Client: The target is the Halobacterial output domain-containing protein from an unclassified Streptomyces.

Target sequence: MSAVETCAASHHARRITKALDGTSDPTPSHVEDALRGLGYLDERIHGVRRSGEKVTFVLDLRVMGGQLCLSGSTTGTRTAIEPYGASVEVDCADVRRRG

Starting minibinder: SEEERKEKLALVEQILETLRELKKQLEKEEAEGKESAETREVYQYVKQELEFIESIKEAIEKKEAGEGELSLEDLQELLDKPRALRKLMQ

In silico complex, binder last:
């Protein structure tokens, strides 16, 4: 990823963490609503599901030739966002599923 | 340097101006029923980029590390794409 994409990933991570932290026991619906409230389109939001204490999700932010994907998880008190790159020919969720 | 920081802010304002023009035009086209899959993708890009560039501006004004550390070359790259889009949309 370029310096610009790395910087953008940090920006998104801060926005998402701020929106998700402070909610005890989040549900997949809560996370989806929060992400939509930030302006992420439904078609960019993937794999929102509960996994143990966490709700996990993937965001496809690959717009206009960009490669940025985000893998996220939240417990409501702690949110972790991991940026990664994927070619536009593969879904972000498909790449992350293998890893 | 303070001179370089002022140059960065000038580039940032040009990026914001270009993106705001694109947003206004895309919203006008949507209101006129001219929306397509391609213009929806451009609109999403413009909205995302506005948020990102505004955070960069704030970081530069506050002299924060991270987003404020993008080079003039990086900022020029950020300006080239919206200018190219504006030219295509005429």
């Amino acid at each position: 990823m370029s310096a610009v994409e790395t910087c953008a990933a940090s920006h998104h991570a801060r926005r998402i963490t701020k929106a998700l932290d402070g909610t005890s026991d989040p549900t997949p619906s809560h996370v989806e609503d929060a992400l939509r409230g930030l302006g992420y389109l439904d078609e960019r939001i993937h794999g929102v599901r509960r996994s143990g204490e966490k709700v996990t999700f993937v965001l496809d932010l690959r717009v206009m030739g960009g490669q940025l994907c985000l893998s996220g998880s939240t417990t409501g008190t702690r949110t972790a966002i991991e940026p990664y790159g994927a070619s536009v020919e593969v879904d972000c969720a498909d790449v992350r599923r293998r890893g | 340097s303070e001179e370089e920081r002022k140059e960065k802010l000038a580039l940032v304002e040009q990026i914001l101006e270009t993106l705001r023009e694109l947003k206004k035009q895309l919203e006008k086209e949507e209101a006129e029923g001219k929306e397509s899959a391609e213009t929806r993708e451009v609109y999403q890009y413009v909205k995302q980029e506005l948020e990102f560039i505004e955070s960069i501006k704030e970081a530069i004004e506050k002299k924060e590390a991270g987003e404020g550390e993008l080079s003039l070359e990086d900022l020029q790259e950020l300006l080239d794409k919206p200018r190219a889009l504006r030219k295509l949309m005429q």

Consultant: Every structure and binding outcome here is a computed prediction, not a measurement.

Client: Binder Glu41 hydrogen-bonds to the backbone of target Met64, and binder Asp74 rests against target Val4. Would ordering Glu41Asp+Asp74Thr give me a better binder?

Consultant: No, a worse one is predicted, with no reliable bound structure. The shorter aspartate may not reach that backbone, but either edit could be responsible.

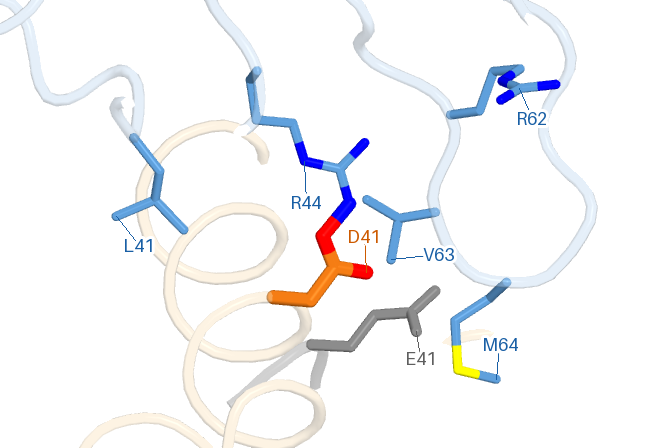
Glu41Asp beside target Arg44, Val63 and Met64, with the old side chain gray, the new one orange and target residues blue. Each close-up shows one of several predicted models, with close polar atoms joined by dashes; the discussion ignores those that don't recur across predictions.

Client: Binder Tyr45 lies against target Val63 and Met64. Binder Glu67 touches target Cys7 and pairs with Arg14, while binder Lys81 packs against target Met64 and bonds to its backbone. Is the binder improved by Tyr45Lys+Glu67His+Lys81Tyr?

Consultant: It appears not; predicted binding worsens sharply, and no dependable pose emerges. Putting a charge against a hydrophobic patch and removing a salt bridge could both hurt.

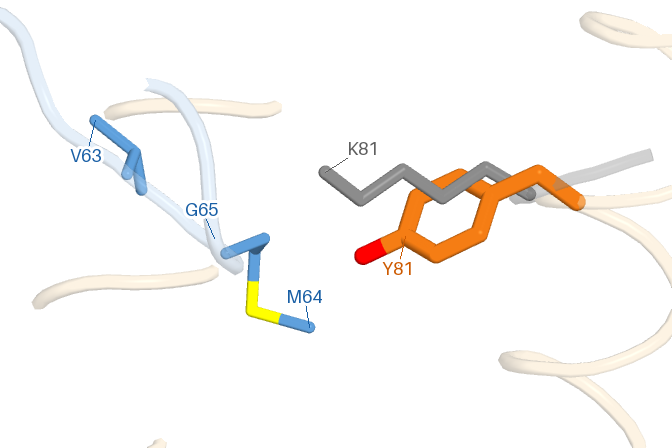
Lys81Tyr, overlaid on the earlier pose, near target Val63, Met64 and Gly65.

Client: Binder Glu41 has that bond to target Met64, and binder Leu70 touches target Cys7. Will Glu41Arg+Leu70Phe let it engage more strongly?

Consultant: No, far less strongly in the prediction, which cannot place it confidently. Arginine might repel target Arg44, or phenylalanine might crowd Cys7.

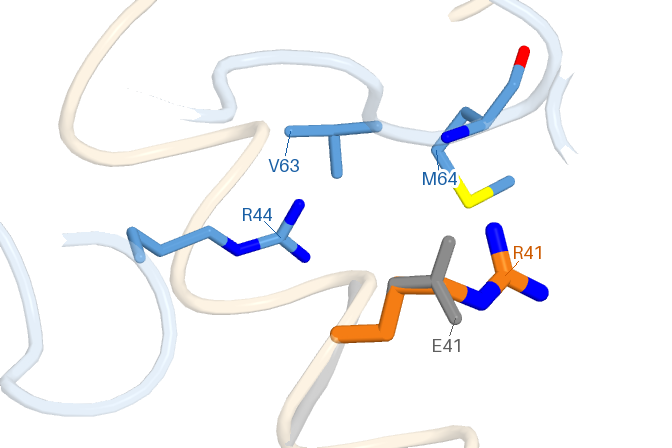
Glu41Arg, overlaid on the earlier pose, near target Arg44, Val63 and Met64.

Client: Binder Leu70 meets target Cys7, and binder Leu85 meets target Met64. Would you keep Leu70Phe+Leu85Val or drop it?

Consultant: Drop it; predicted binding suffers badly, again without a trustworthy pose. Both variants carrying Leu70Phe fare poorly, making it a suspect, though valine may also fall short of Met64.

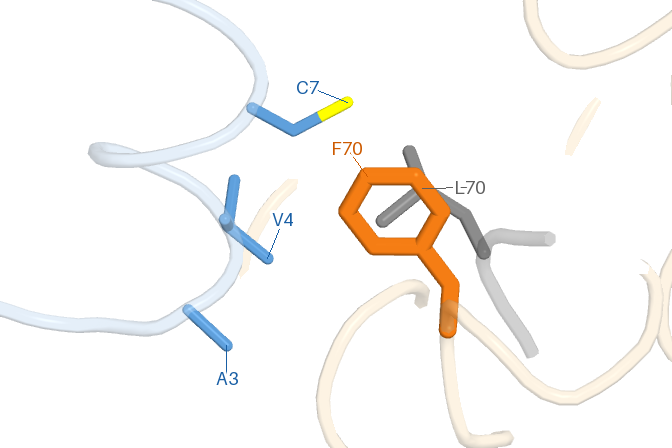
Leu70Phe beside target Ala3, Val4 and Cys7.

Client: Is Glu41Gln alone, changing the binder residue bonded to target Met64's backbone, a downgrade?

Consultant: No, a predicted upgrade, and it becomes the incumbent. Gln41 hydrogen-bonds to target Arg44 instead. Binder Gln48 gains contact with target Tyr40, and binder Lys81 bonds to target Val63's backbone. A neutral amide with glutamate's reach seems to suit this spot.

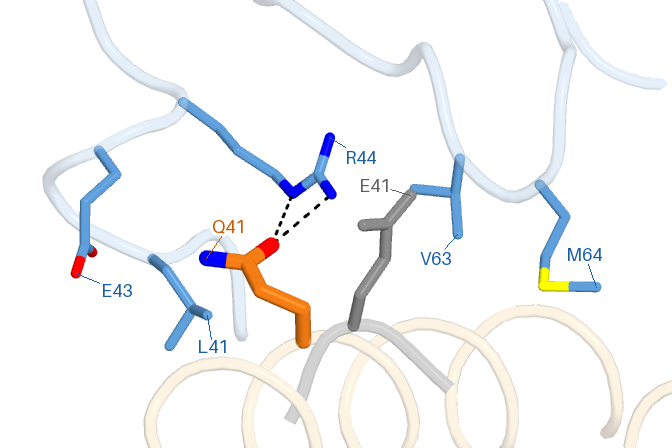
Glu41Gln among target Leu41, Glu43, Arg44 and Met64.

Client: Binder Gly66 grazes target Cys7, binder Glu67 contacts target Cys7 and Arg14, and binder Lys81 holds target Val63 and Met64. How would you categorise Gly66Phe+Glu67Pro+Lys81Asn?

Consultant: Affinity-reducing, by prediction. Phe66 packs against target Cys7 and Arg14, but Pro67 and Asn81 only brush the target. The added packing may not repay the lost salt bridge and backbone bond.

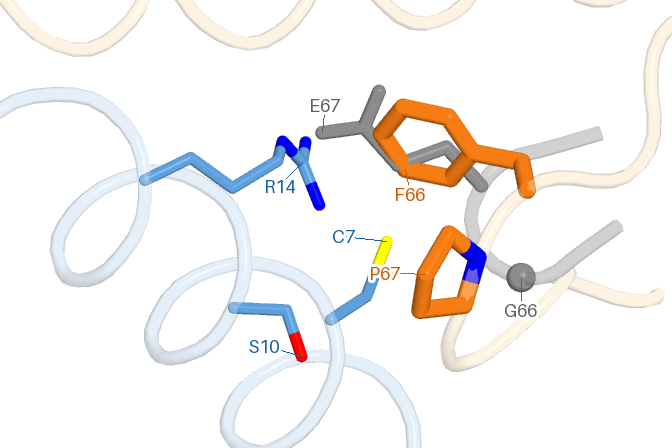
Glu67Pro+Gly66Phe near target Cys7, Ser10 and Arg14, with the old binder overlaid on the new pose.

Client: Binder Gln48 touches target Tyr40, and binder Glu51 forms a salt bridge with target Arg15. Would ordering Gln48His+Glu51Asp give me a better binder?

Consultant: Yes, a better one is predicted, and both edits carry forward. His48 nestles against target His12, Gly39 and Tyr40 and bonds to Leu38's backbone. Asp51 keeps the bridge and adds a hydrogen bond to target His11. A polar ring and a shorter acid may fit more snugly, though their contributions are inseparable here.

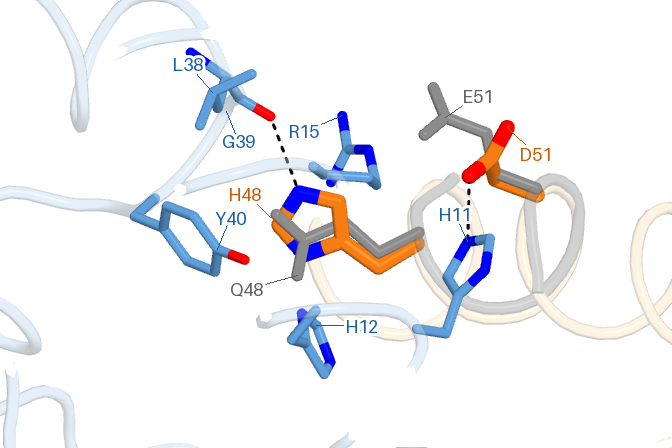
Gln48His+Glu51Asp among target His11, His12, Arg15, Leu38, Gly39 and Tyr40.

Client: Binder Gln44 lies against target Tyr40 and Leu41, bonding to the latter's backbone. Binder Leu78 touches target Val4, and binder Pro82 has no consistent contact. Is the incumbent improved by Gln44Ala+Leu78His+Pro82Met?

Consultant: It appears so, with a large predicted gain; this is the new incumbent. Ala44 touches target Leu41, His78 still meets target Val4, and Met82 makes no lasting contact. Binder Arg40 gains packing against target Leu41, and binder His48 switches its bond to target Gly39's backbone. Alanine may allow a closer approach, and removing proline may steady the binder's third helix, but no edit can be credited alone.

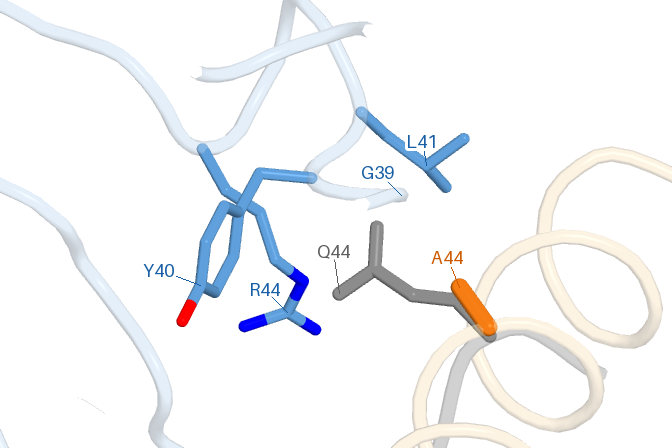
Gln44Ala beside target Gly39, Tyr40, Leu41 and Arg44.

Client: Binder Ala44 touches target Leu41, and binder Asp51 engages target His11 and Arg15. Will Ala44Val+Asp51Thr make it bind more strongly?

Consultant: No, less strongly, according to the prediction. Val44 still meets target Leu41 and Thr51 bonds to target His11, but the Arg15 bridge disappears, as does binder His48's backbone bond. Extra bulk or lost charge could explain it.

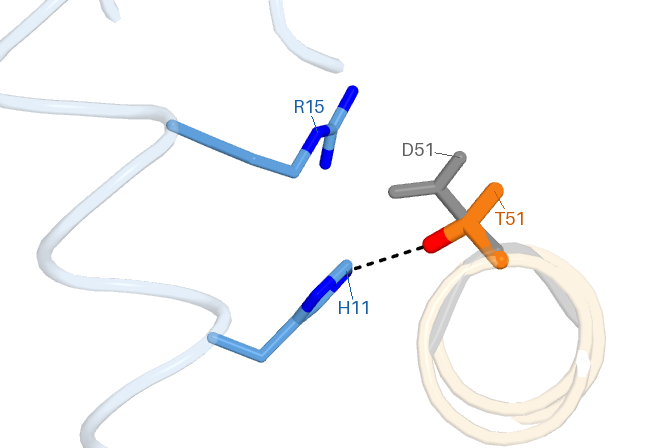
Asp51Thr beside target His11 and Arg15.

Client: Binder His48 packs against target His12, Gly39 and Tyr40, bonding to Gly39's backbone. Keep His48Phe or drop it?

Consultant: Either way; predicted binding hardly shifts, so the incumbent stays. Phe48 lies against target Ala8, His11 and His12 instead, and binder Ser55 loses its bond to His11. New packing may offset the lost hydrogen bonds.

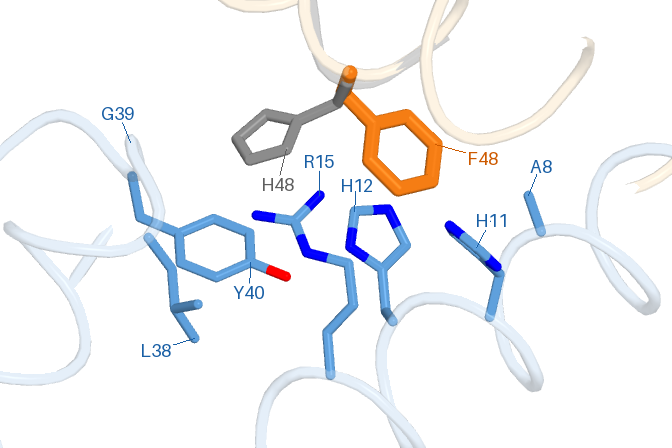
His48Phe among target Ala8, His11, His12, Gly39 and Tyr40.

Client: Binder Asp51 bonds to target His11 and bridges to Arg15. Is Asp51Thr by itself a downgrade?

Consultant: No, essentially a lateral move in the prediction, and Asp51 stays. Threonine keeps the His11 bond and packs against Arg15, so the charge seems dispensable. That points to Ala44Val as the likelier cause of the earlier loss.

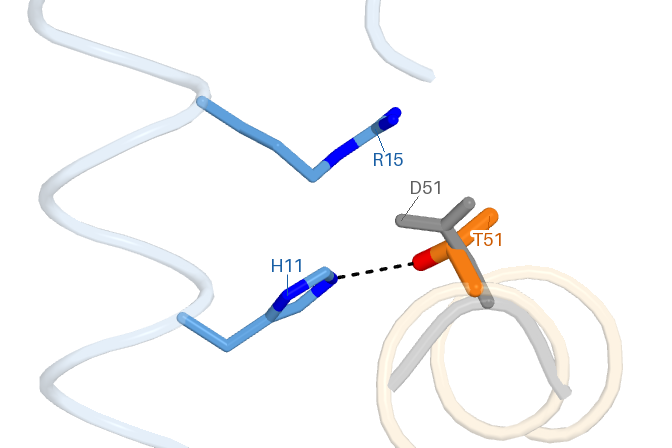
Asp51Thr alone, near target His11 and Arg15.

Client: Binder Lys81 now only skims target Met64. Which category does Lys81Asp fall into?

Consultant: Strongly affinity-reducing, as modelled. The binder shifts, and Asp81 bonds to target His11. Losing so light a contact explains little; the reversed charge may favor a poorer arrangement.

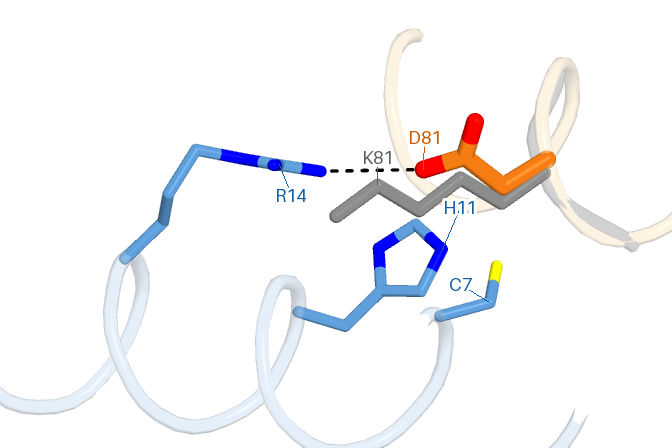
Lys81Asp near target Cys7, His11 and Arg14, with the old binder overlaid on the new pose.

Client: Binder His78 rests against target Val4. Would ordering His78Phe get me a better binder?

Consultant: No, an equivalent one is expected, so His78 remains. Phenylalanine covers Val4 too, suggesting that histidine's polar atoms matter little here.

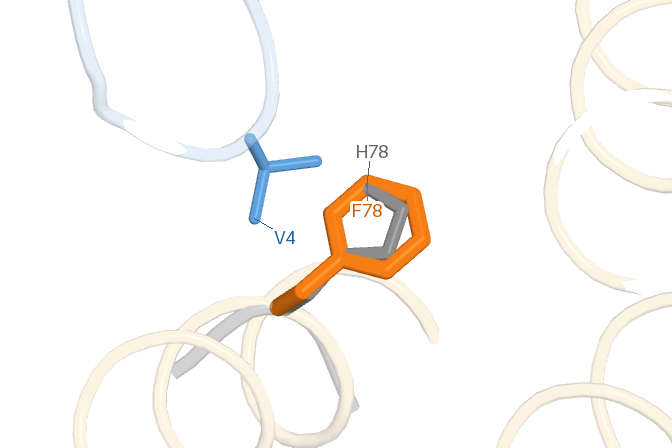
His78Phe beside target Val4.

Client: Binder Phe52 spans target Val4, Cys7, Ala8 and His11, while binder Glu67 now just grazes target Arg14. Does Phe52His+Glu67Leu improve things?

Consultant: It appears not; predicted binding falls steeply. His52 bonds to target Ala8's backbone but loses Val4, and Leu67 makes only glancing contact. This largely nonpolar patch probably prefers phenylalanine, though Glu67Leu may contribute.

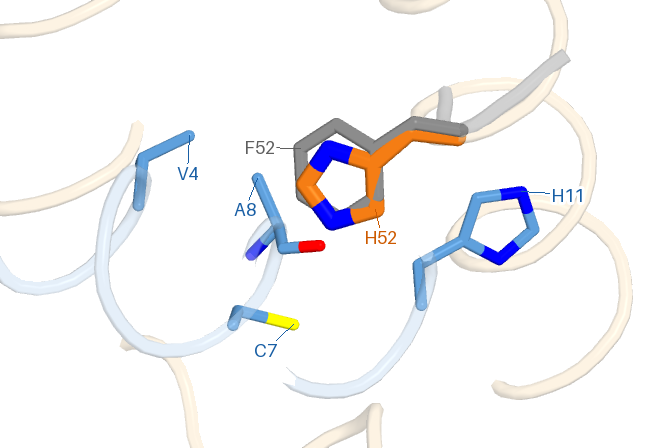
Phe52His against target Val4, Cys7, Ala8 and His11.

Client: Binder Arg40 touches target Leu41 and pairs with Glu43, and binder His78 meets target Val4. Will Arg40Phe+His78Met strengthen engagement?

Consultant: No, weaker binding is predicted. Both new residues keep the packing, but the Glu43 salt bridge goes, and binder Phe52 loses target Val4. The missing bridge is a plausible cause, though methionine could share the blame.

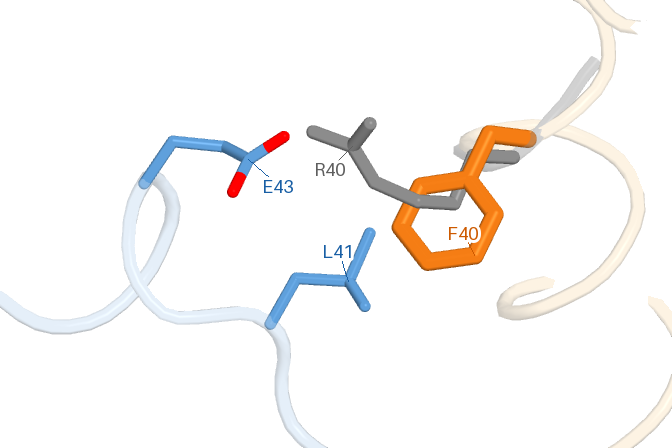
Arg40Phe beside target Leu41 and Glu43.

Client: Binder Leu70 covers target Ala3, Val4 and Cys7. Binder Asp74 brushes target Ala3 and Val4, and binder His78 touches Val4. Would you keep Leu70Ala+Asp74Asn+His78Lys?

Consultant: Drop it; predicted binding suffers severely, leaving no credible pose. Together these edits probably strip the cover from the target's first helix.

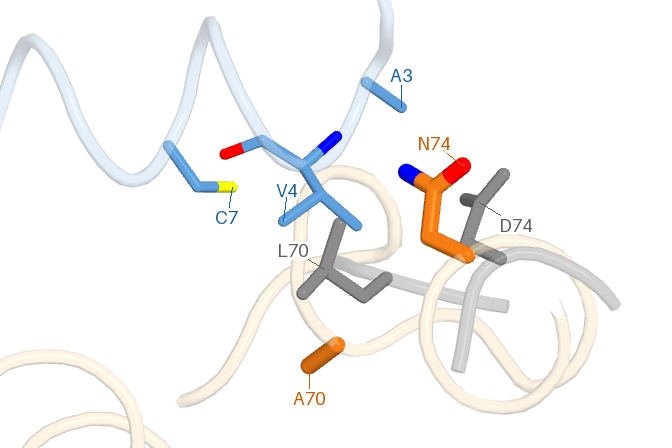
Leu70Ala+Asp74Asn, overlaid on the earlier pose, near target Ala3, Val4 and Cys7.

Client: Should Asp74Pro, at the binder position skimming target Ala3 and Val4, count as a downgrade?

Consultant: Yes, a large predicted downgrade, with no convincing complex. Such faint contacts hardly explain it; proline may distort the binder's third helix.

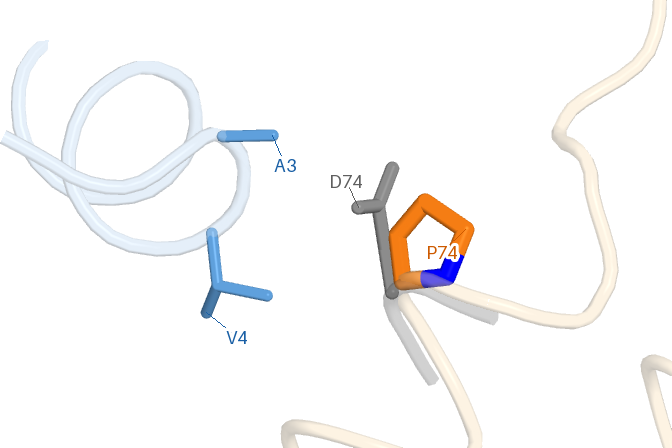
Asp74Pro, overlaid on the earlier pose, near target Ala3 and Val4.

Client: Which design comes out best?

Consultant: The incumbent, carrying Glu41Gln+Gln44Ala+Gln48His+Glu51Asp+Leu78His+Pro82Met. It is predicted to bind far better than the start, with a confidently modelled interface.

Final sequence: SEEERKEKLALVEQILETLRELKKQLEKEEAEGKESAETRQVYAYVKHELDFIESIKEAIEKKEAGEGELSLEDLQEHLDKMRALRKLMQ

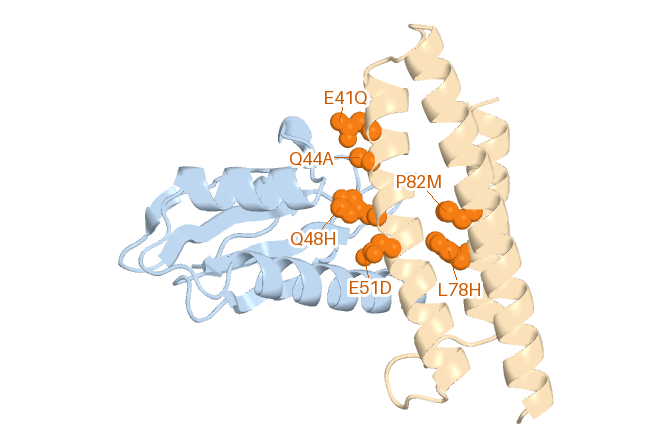
The final complex, with the target pale blue, the binder pale orange and side chains that differ from the start as orange spheres.

Client: What does this target want from a binder?

Consultant: The predictions favor nonpolar cover over target Ala3, Val4, Cys7 and Ala8, supplied by binder Phe52 and Leu70, with histidine or phenylalanine at binder position 78. Target His11 takes hydrogen bonds from binder Ser55 and a short polar residue at 51, which need not be charged.

Around target Leu41, Glu43 and Arg44, they favor glutamine at binder position 41 and probably arginine at 40 and a small residue at 44. Either ring tried at binder position 48 serves beside target His12. Binder Tyr45 and Leu85 cover target Val63 and Met64, although neither is edited alone.

The clearest things to avoid in the binder are aspartate at 81 and proline at 74. On evidence from combined edits only, the predictions also disfavor resizing Leu70, enlarging Ala44, making Phe52 polar and putting a charge at 45.